# Side-chain swaps in an antibody Fv modelled against a phage terminase domain

The target is the PBSX phage terminase small subunit-like N-terminal domain-containing protein from Paenibacillaceae.

Target sequence (residues cited without a prefix): MPRDRSTNRSAALKLWLKSGREMKLTEIADVLGTIASLIRKWKFVDKWDEIPLKRPRGAPGTTSDLSSIGTS

Starting Fv (heavy chain H: and light chain L:, each numbered sequentially): VH: EVQLLESGGGLVQPGGSLRLSCAASGFTLSKYYMAWVRQAPGKGLEWVSRILAFIDLTHYADSVKGRFTISRDNSKNTLYLQMNSLRAEDTAVYYCAGDGEYYYGGRRSVGIAGLAHWGQGTLVTVSS VL: DIQMTQSPSSLSASVGDRVTITCRASQSVYNNLAWYQQKPGKAPKLLIYKASNLHTGVPSRFSGSGSGTEFSLTISGLQPDDFATYYCQQSNLNGSTFGQGTKVEIK

Predicted complex (target, then binder):
């Protein structure tokens, strides 16, 4: 069966957003057990820098499961 | 200073259920990977499941997928493993384990670095 | 699933010997490989993370090397405390796998 690329891509974006967009791509890669070039490709293709800034208050969006519980 | 303490093991019949707990102290489980690793008597280590609580990312070994559920309660700093539909081959000592923060490339790194903290294990025996 | 194969399954060695244990992955795991030591009745202890980084408090006679599919743990100048079983572990996006273990015994 093919791998679920969208699940892994979603995890990378969640990490970046929940960290306040402060995690380096190398750090995201280390957390997920992959390489930074893949994370950079996902960031570019999925246009992470174009996602609107939302303050974490349960707001809807591309990261609808974003919460403040993991920022501490 | 970091302590992980497993509980909830015991004797159970095939098809039964058990819930394992792992109480953590000196370690904030909500930020790091936590895992369950088991070891059947006289056998090697087998990874069972892990959770990265920061984003609620969970993974399971194929041998337990659909039967076991990893979860946590951050307010109690406690990790759980719900084990359903138990089989004889699930008999093992179950360890709770967690990664740690490591310096990597001059910056602190959080990730799949290795399991630095281990409990002493709790025995689960699945037998008629 | 990624298969992890350790070699040898066991070995006998004397204090002072240099021993090398290898771990082979069925596909690339990059450098996401850890090594553990376990003594009977005890929980495992982390030795090496990310293929070659020595965990805090681990003696410098332990070293790790390799990347991709081939990895080694070397003990230079074996000590009495080193007689134990050693495991490698890979981790990736989908999960983790341990090798089957290598028992290091006193000759």
């Amino acid at each position: 069966m093919p791998r679920d690329r969208s699940t892994n891509r979603s995890a990378a974006l969640k990490l970046w957003l929940k960290s306040g967009r402060e995690m380096k791509l190398t750090e995201i890669a280390d957390v997920l057990g992959t390489i930074a070039s893949l994370i950079r490709k996902w960031k570019f293709v999925d246009k992470w820098d174009e996602i609107p800034l939302k303050r974490p208050r349960g707001a809807p969006g591309t990261t609808s499961d974003l919460s403040s519980i993991g920022t501490s | 200073e970091v302590q992980l303490l497993e509980s909830g093991g015991g004797l159970v019949q095939p098809g039964g259920s058990l819930r394992l707990s792992c109480a953590a102290s000196g370690f904030t489980l909500s930020k790091y990977y936590m895992a369950w690793v088991r070891q059947a008597p006289g056998k090697g280590l087998e990874w069972v499941s892990r959770i990265l609580a920061f984003i609620d990312l969970t993974h399971y070994a194929d041998s337990v997928k659909g039967r076991f559920t990893i979860s946590r309660d951050n307010s109690k700093n406690t990790l759980y493993l719900q084990m359903n539909s138990l089989r004889a081959e699930d008999t093992a000592v179950y360890y709770c384990a967690g990664d740690g923060e490591y310096y990597y490339g001059g910056r602190r790194s959080v990730g799949i670095a290795g399991l630095a903290h281990w409990g002493q294990g709790t025995l689960v025996t699945v037998s008629s | 699933d990624i298969q992890m194969t350790q070699s040898p399954s066991s070995l006998s060695a004397s204090v002072g010997d240099r021993v090398t244990i290898t771990c082979r992955a069925s596909q690339s795991v990059y450098n996401n490989l850890a090594w553990y030591q376990q003594k009977p009745g005890k929980a495992p202890k982390l030795l090496i993370y990310k293929a070659s980084n020595l965990h805090t408090g681990v003696p410098s006679r332990f070293s790790g090397s390799g990347s991709g599919t081939e990895f080694s743990l070397t003990i230079s100048g074996l000590q009495p405390d080193d007689f134990a079983t050693y495991y490698c572990q890979q981790s990736n996006l989908n999960g983790s796998t341990f090798g089957q273990g290598t028992k290091v015994e006193i000759k």

Every structure and binding outcome described here is computed rather than measured.

## Step 1: H:Ile55Trp + H:Ile112Ser + L:Tyr30Trp

H:Ile55 in CDR-H2 packs against the target's helical Ala11, Lys14 and Leu15. H:Ile112 in CDR-H3 touches Val31 and Leu32 and shares a backbone hydrogen bond with Asp30, while L:Tyr30 in CDR-L1 rests on Ile35.

The swaps are predicted to weaken binding greatly, so the starting design remains the running best. No reliable pose emerges. Crowding by tryptophan and loss of nonpolar surface with serine are both plausible causes.

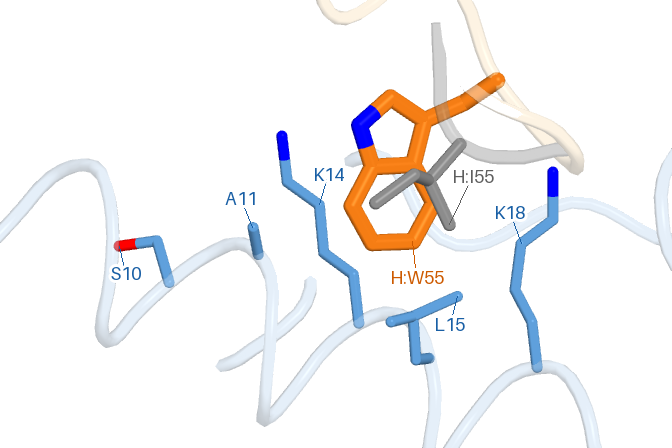
H:Ile55Trp, overlaid on the earlier pose, with the old side chain gray, the new one orange and target Ala11, Lys14 and Leu15 blue. Each close-up shows one of several predicted models, with close polar atoms joined by dashes; the discussion ignores those that don't recur across predictions.

## Step 2: H:Ser109Met

H:Ser109 in CDR-H3 hydrogen-bonds to Asp30.

The modelled interaction gets stronger, and the swap is carried forward. Methionine makes no lasting contact, but the pose shifts: H:Ile112 trades Val31 for Gly33, and the L:Leu93 backbone gains a hydrogen bond to Asn8. The benefit is probably indirect.

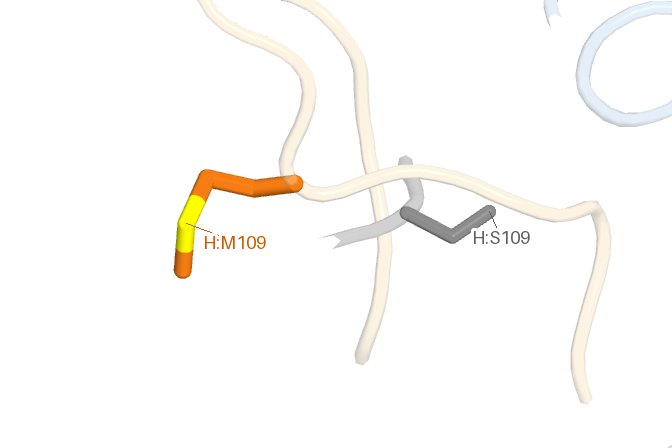
H:Ser109Met, with no target residue near enough to draw.

## Step 3: L:Asn92Phe

L:Asn92 in CDR-L3 only grazes Leu32 and Gly33.

Phenylalanine is predicted to weaken binding and is not kept. The ring reaches Thr34, but the pose moves. Neighbouring L:Leu93 gains a backbone hydrogen bond with Gly33 while losing its bond to Asn8 and its packing on Leu32, apparently an unfavourable exchange in this setting.

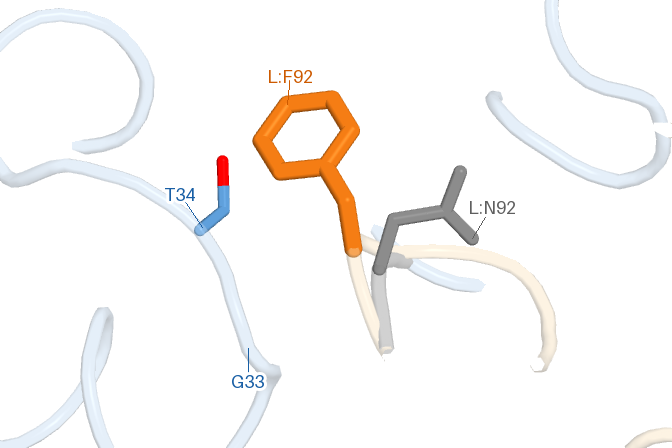
L:Asn92Phe beside target Gly33 and Thr34.

## Step 4: H:Phe54Leu

H:Phe54 in CDR-H2 packs against Lys18 and hydrogen-bonds to it through the backbone.

Predicted binding is essentially unchanged, and the running best keeps phenylalanine. Leucine lies against Ile69 instead, suggesting that another nonpolar side chain can find a comparable partner here.

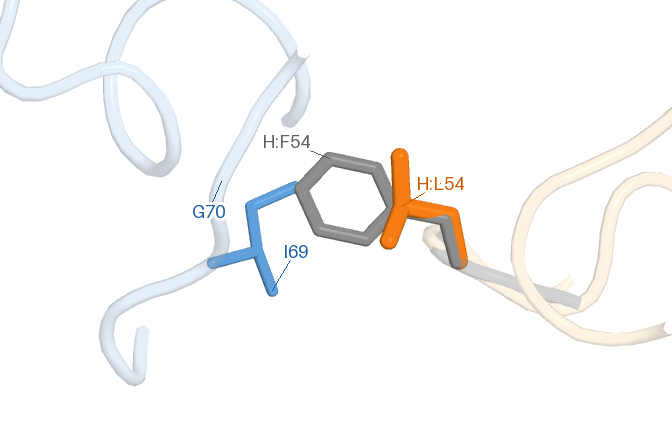
H:Phe54Leu beside target Ile69 and Gly70.

## Step 5: L:Asn92Gln

This swap lengthens L:Asn92, which skims Leu32 and Gly33, by one methylene.

The modelled interaction gets weaker, so asparagine stays. Glutamine merely brushes Leu32. In the shifted pose, H:Leu57 leaves Ala11, and both H:His59 and L:Leu93 lose hydrogen bonds to Asn8. As in step 3, the cost seems to lie in disturbing other contacts.

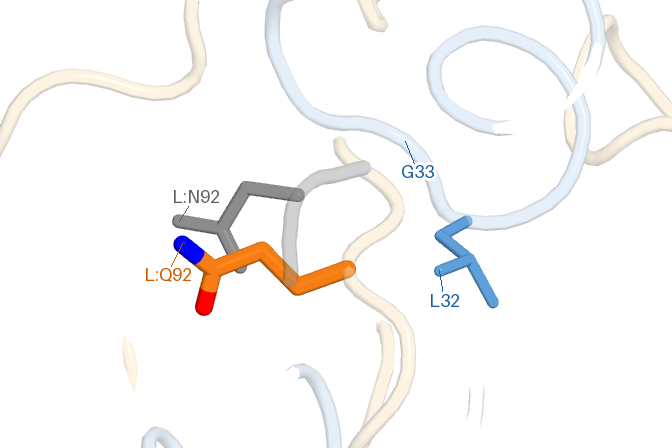
L:Asn92Gln beside target Leu32 and Gly33.

## Step 6: H:Ile112Tyr + L:Leu93Phe

H:Ile112 now rests on Gly33. L:Leu93 in CDR-L3 packs among Asn8, Leu32, Thr34 and Trp42, with its backbone hydrogen-bonded to Asn8.

The pair is predicted to weaken binding and is dropped. H:Tyr112 covers Leu32 and Gly33, but L:Phe93 retains only the packing on Asn8 and Leu32. A rigid ring may fit this site less well than leucine, although either swap could be responsible.

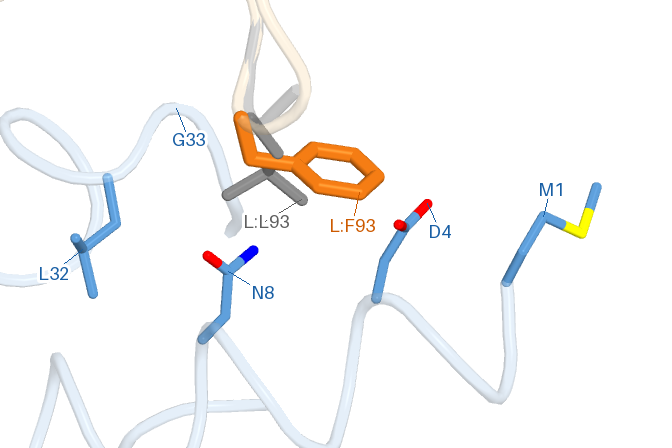
L:Leu93Phe near target Asp4, Asn8, Leu32 and Gly33.

## Step 7: H:Leu52Ala

H:Leu52 in CDR-H2 makes only marginal contact with Val31.

With alanine, the modelled interaction gets much weaker, and leucine is retained. The variant has no dependable pose. So light a contact does not explain the loss; leucine may instead support the surrounding binding loops.

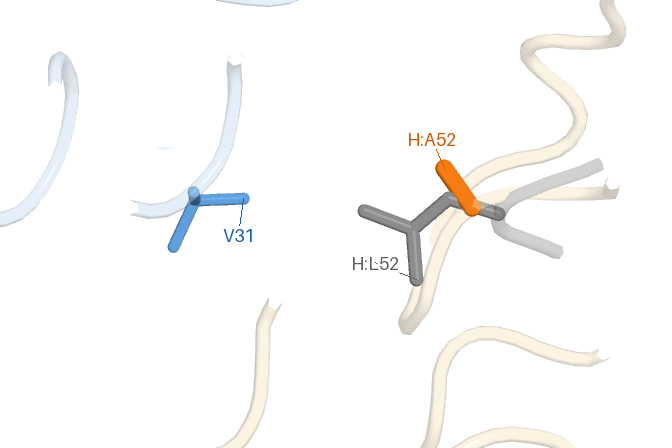
H:Leu52Ala near target Val31.

## Step 8: H:Gly111Leu + H:Ile112Arg

In CDR-H3, H:Gly111 lightly touches Asp30 and Val31, and H:Ile112 packs on Gly33.

Binding is predicted to weaken, leaving the running best in place. H:Leu111 only grazes Asp30 and H:Arg112 finds no stable partner, though L:Leu93 gains a backbone hydrogen bond with Leu32. Losing glycine's flexibility or placing a charge near nonpolar residues could account for the result.

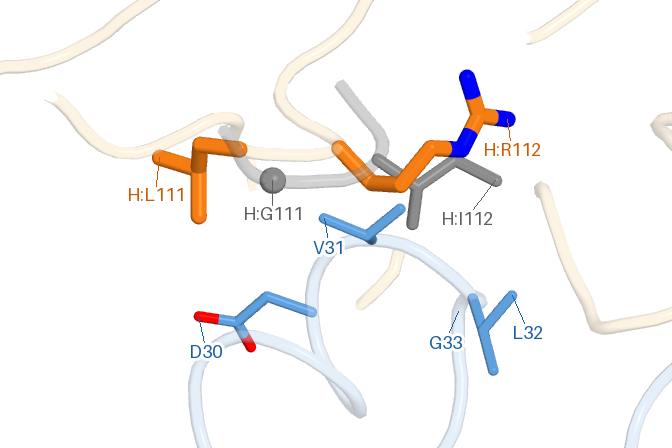
H:Gly111Leu + H:Ile112Arg near target Asp30, Val31, Leu32 and Gly33.

## Step 9: H:Tyr104Arg + H:Arg108Lys + L:Asn32Tyr

H:Tyr104 and H:Arg108 in CDR-H3 have no consistent target contact. L:Asn32 in CDR-L1 packs on Gly33 and hydrogen-bonds to its backbone.

Together the swaps are predicted to strengthen binding, and all three enter the running best. H:Arg104 forms a salt bridge with Asp30, while H:Lys108 just brushes the target's C-terminus. L:Tyr32 lies across Asp30, Gly33 and Thr34, hydrogen-bonding to Asp30 and the backbones of Ala29 and Thr34. H:Ile112 loses Gly33. A positive charge beside the carboxylate and a polar ring over the helix end both suit this surface, but their contributions cannot be separated.

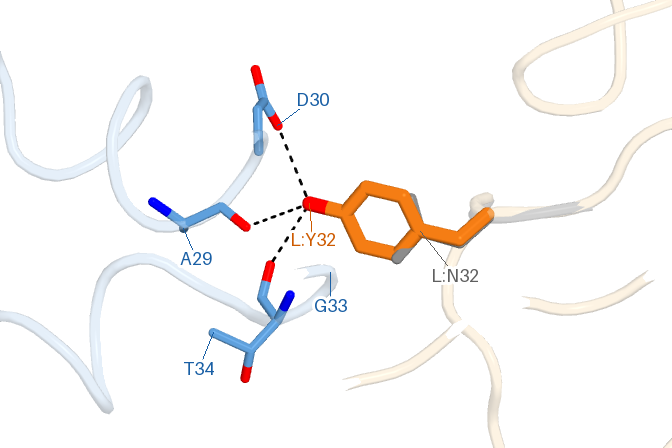
L:Asn32Tyr beside target Ala29, Asp30, Gly33 and Thr34.

## Step 10: H:His59Tyr + H:Val110Leu

H:His59, at the end of CDR-H2, hydrogen-bonds to Asn8, and H:Val110 in CDR-H3 touches Ile69.

The modelled interaction holds about steady, and neither swap is adopted. H:Tyr59 preserves the hydrogen bond and adds packing on Arg3, while H:Leu110 moves to Met23. As the pose shifts, L:Leu93 gains a backbone bond with Leu32, but H:Phe54 leaves Asp65 and Leu66. Gains and losses appear to cancel.

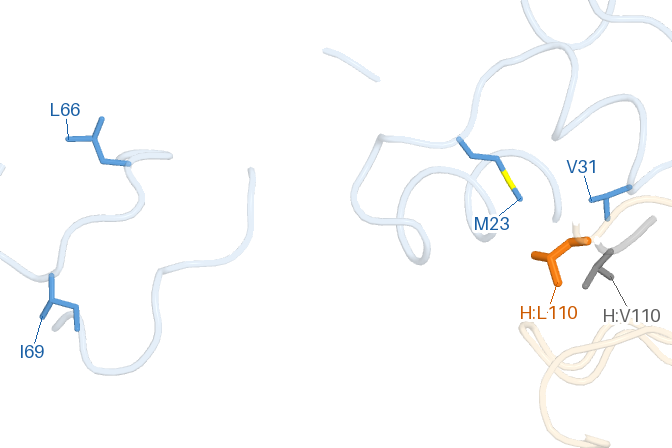
H:Val110Leu among target Met23, Val31, Leu66 and Ile69.

## Step 11: L:Tyr32Asn + L:Leu93Val

L:Tyr32 packs and hydrogen-bonds along the stretch from Ala29 to Thr34. L:Leu93 contacts Asn8, Leu32 and Thr34.

This combination is predicted to weaken binding sharply and is discarded. L:Asn32 reaches only Gly33, whereas L:Val93 keeps leucine's packing partners and moves its backbone hydrogen bond from Asn8 to Leu32. Removing tyrosine therefore looks the likelier cause, though it is not tested alone.

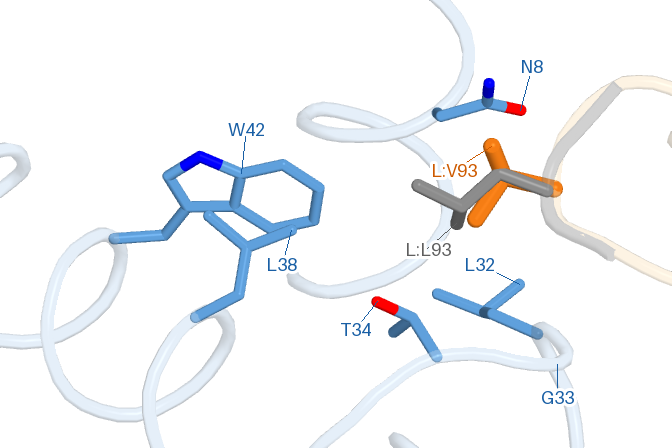
L:Leu93Val near target Asn8, Leu32, Thr34 and Trp42.

## Step 12: H:Phe54Tyr + H:Leu57Asp

In CDR-H2, H:Phe54 packs against Lys18, Asp65 and Leu66, with a backbone hydrogen bond to Lys18. H:Leu57 covers Ala11.

The modelled interaction becomes far weaker, and the running best stands. No pose can be assigned with confidence. Burying aspartate against alanine would be costly, and the added tyrosine hydroxyl may also be poorly accommodated.

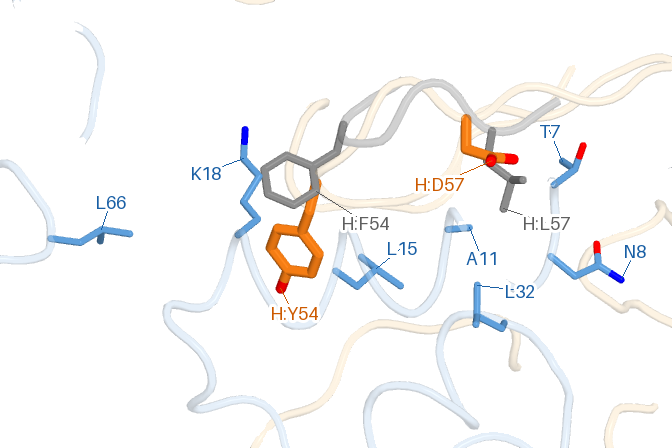
H:Phe54Tyr + H:Leu57Asp near target Ala11, Leu15, Lys18 and Leu66.

## Step 13: H:Lys31Leu + L:Tyr32Thr + L:Asn94Glu

H:Lys31 in CDR-H1 touches Ile69, L:Tyr32 spans Ala29 to Thr34, and L:Asn94 in CDR-L3 hydrogen-bonds to Asn8.

A large loss of binding is predicted, so none is kept. H:Leu31 finds Leu66 and L:Glu94 forms a salt bridge with Arg3, but L:Thr32 touches only Gly33. The shifted pose breaks the hydrogen bonds from H:His59 to Asn8 and from H:Tyr102 to Asp30, and puts H:Arg104 near both Glu27 and the like-charged Lys24. New salt bridges apparently cannot offset the lost contacts around Asp30 and Asn8.

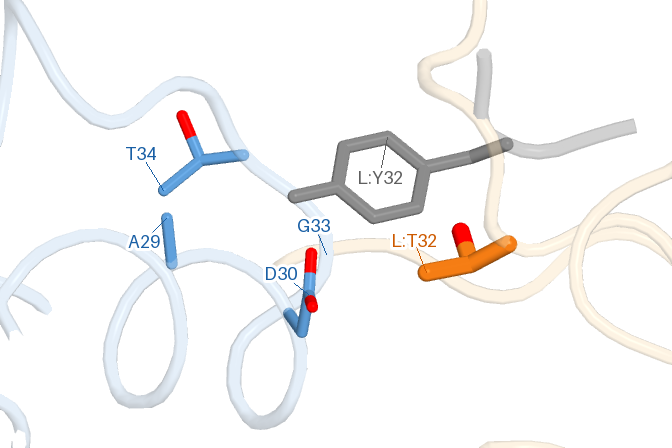
L:Tyr32Thr near target Ala29, Asp30, Gly33 and Thr34.

## Step 14: H:Met109Ser + L:Lys50Arg

H:Met109 now packs on Glu27, and L:Lys50 in CDR-L2 forms a salt bridge with Asp30.

The modelled interaction gets stronger, making this variant the running best. L:Arg50 maintains the salt bridge, H:Ser109 only skims Glu27, and H:Val110 gains packing on Glu27 and Val31. Arginine's broad charged group may suit Asp30 better, or serine may let CDR-H3 settle closer. Since methionine helped in step 2, any preference at H:109 may depend on its surroundings.

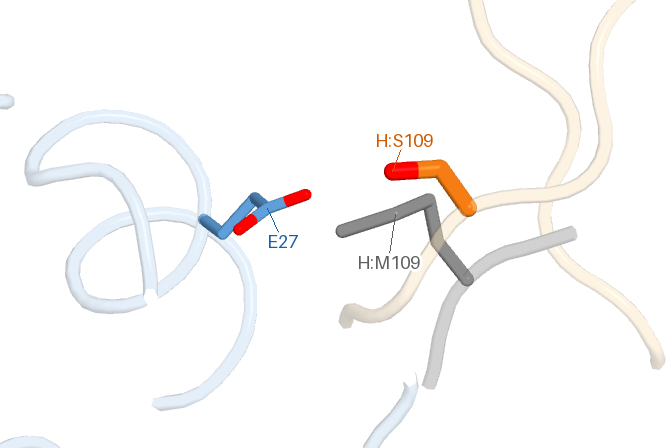
H:Met109Ser beside target Glu27.

## Step 15: H:Leu57Val + H:Ile112Val + L:Asn92Phe

H:Leu57 covers Ala11, H:Ile112 packs on Val31 and bonds to the Asp30 backbone, and L:Asn92 grazes Leu32 and Gly33.

These swaps are predicted to weaken binding and are set aside. H:Val57 moves to Thr7, H:Val112 keeps the backbone bond but packs on Gly33, and L:Phe92 meets Thr34. The altered pose pulls H:Phe54 off Leu15 and Lys18 and breaks the hydrogen bond from H:Tyr33 to the Val31 backbone, losses that probably outweigh the new contacts.

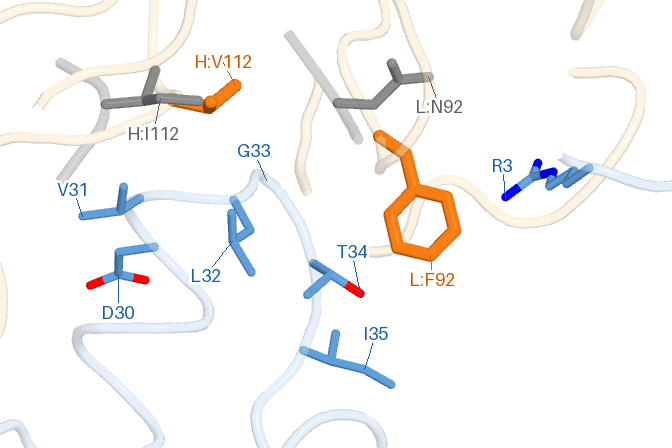
H:Ile112Val + L:Asn92Phe along target Asp30 to Ile35.

## Step 16: H:Val110Pro + L:Asn92Phe

H:Val110 packs against Glu27, Val31 and Leu66, while L:Asn92 sits loosely by Leu32 and Gly33.

Predicted binding hardly changes, and the running best is retained. H:Pro110 contacts Met23, Glu27 and Ile69, L:Phe92 again reaches Thr34, and L:Leu93 bonds to the Gly33 backbone. The pose shifts, costing packing on Ala11, Asp30 and Val31. Proline or the intervening swaps may offset the penalty phenylalanine carried in step 3.

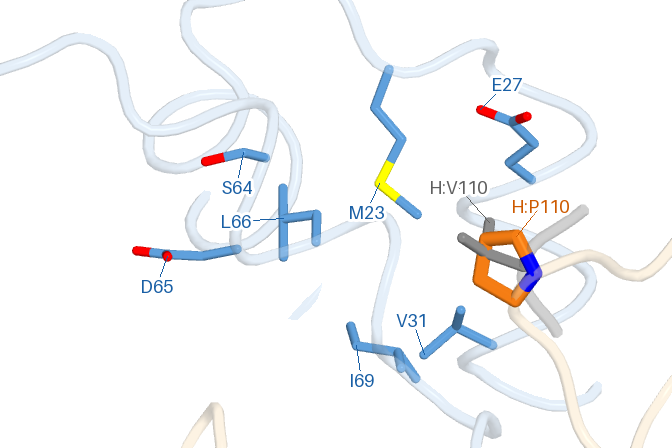
H:Val110Pro among target Met23, Glu27, Val31, Leu66 and Ile69.

## Step 17: H:Ile55Asp + H:Gly111Tyr + H:Ile112Tyr

H:Ile55 packs on Ala11, Lys14 and Leu15. H:Gly111 brushes Asp30 and Val31, and H:Ile112 holds the Asp30 backbone and the Val31 side chain.

The modelled interaction gets much weaker, and the swaps are not carried forward. H:Asp55 exchanges packing for a salt bridge with Lys14 and a hydrogen bond to Ser6. H:Tyr111 lies on Asp30, while H:Tyr112 moves to Leu32 and Gly33 and loses the Asp30 bond. In the shifted pose, H:Leu57 also leaves Ala11. Exposed polar contacts may be poor substitutes for nonpolar packing, and the rings may displace CDR-H3.

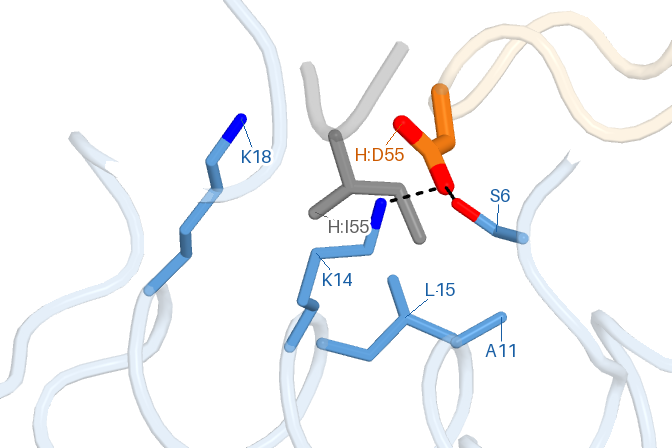
H:Ile55Asp near target Ser6, Ala11, Lys14 and Leu15.

## Step 18: H:Tyr32Val + H:Leu52Trp + L:Tyr32Asn

H:Tyr32 in CDR-H1 packs on Leu66 and hydrogen-bonds to the Ser67 backbone. H:Leu52 grazes Leu15 and Val31, and L:Tyr32 covers Asp30, Gly33 and Thr34.

The set is predicted to weaken binding severely and is dropped. It yields no credible pose. Removing either tyrosine, or fitting tryptophan into leucine's space, could be responsible.

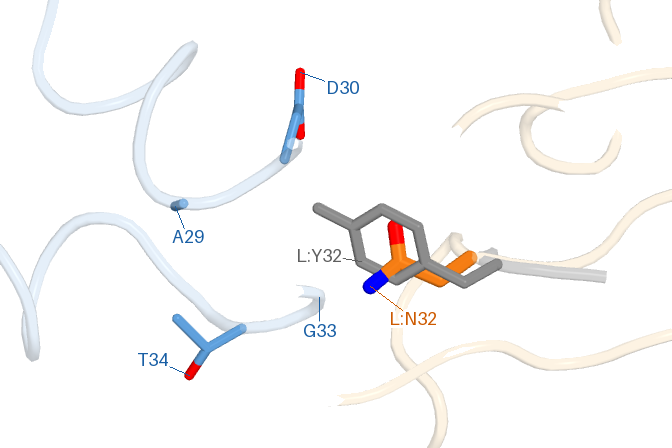
L:Tyr32Asn near target Ala29, Asp30, Gly33 and Thr34.

## Final design

The best design is that of step 14, which differs from the start by H:Tyr104Arg + H:Arg108Lys + L:Asn32Tyr + L:Lys50Arg. Its predicted binding is far stronger than the starting design's, with moderate confidence in the modelled interface.

Final sequence: VH: EVQLLESGGGLVQPGGSLRLSCAASGFTLSKYYMAWVRQAPGKGLEWVSRILAFIDLTHYADSVKGRFTISRDNSKNTLYLQMNSLRAEDTAVYYCAGDGEYYRGGRKSVGIAGLAHWGQGTLVTVSS VL: DIQMTQSPSSLSASVGDRVTITCRASQSVYNYLAWYQQKPGKAPKLLIYRASNLHTGVPSRFSGSGSGTEFSLTISGLQPDDFATYYCQQSNLNGSTFGQGTKVEIK

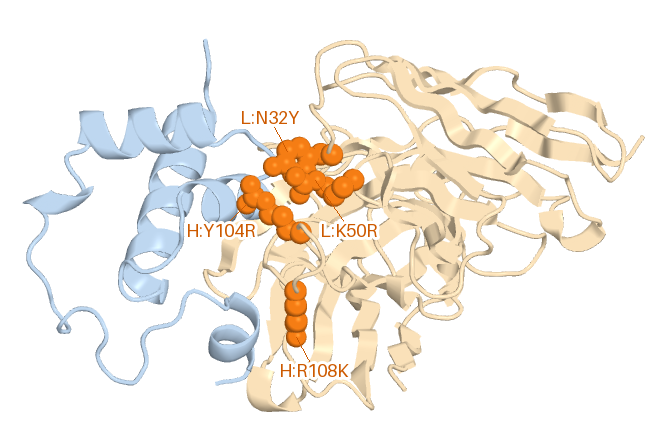
The final complex, with the target pale blue, the binder pale orange and side chains that differ from the start as orange spheres.

## What the predictions favour

The target's Asp30 and the adjoining turn anchor the modelled interface. The predictions favour positive charges at H:104 and L:50 to pair with it, and tyrosines at H:102 and L:32 to pack and hydrogen-bond there. Every variant that removes L:Tyr32 fares much worse, though each includes other swaps.

Nonpolar side chains of moderate size suit the remaining core: H:Ile55 and H:Leu57 around Ala11, H:Val110 and H:Ile112 on Val31, and L:Leu93 on Leu32. H:Tyr33 holds Val31, H:Tyr32 and H:Phe54 cover Leu66, and L:Tyr30 and L:Asn94 engage Ile35 and Asn8. H:54 tolerates leucine, and H:110 appears flexible in its requirements.

The predictions argue against shrinking H:Leu52 or enlarging L:Asn92 on its own, even though both scarcely touch the target. On evidence from combined swaps only, they also disfavour aspartate at H:55 or H:57 and bulky or charged residues at H:111 and H:112.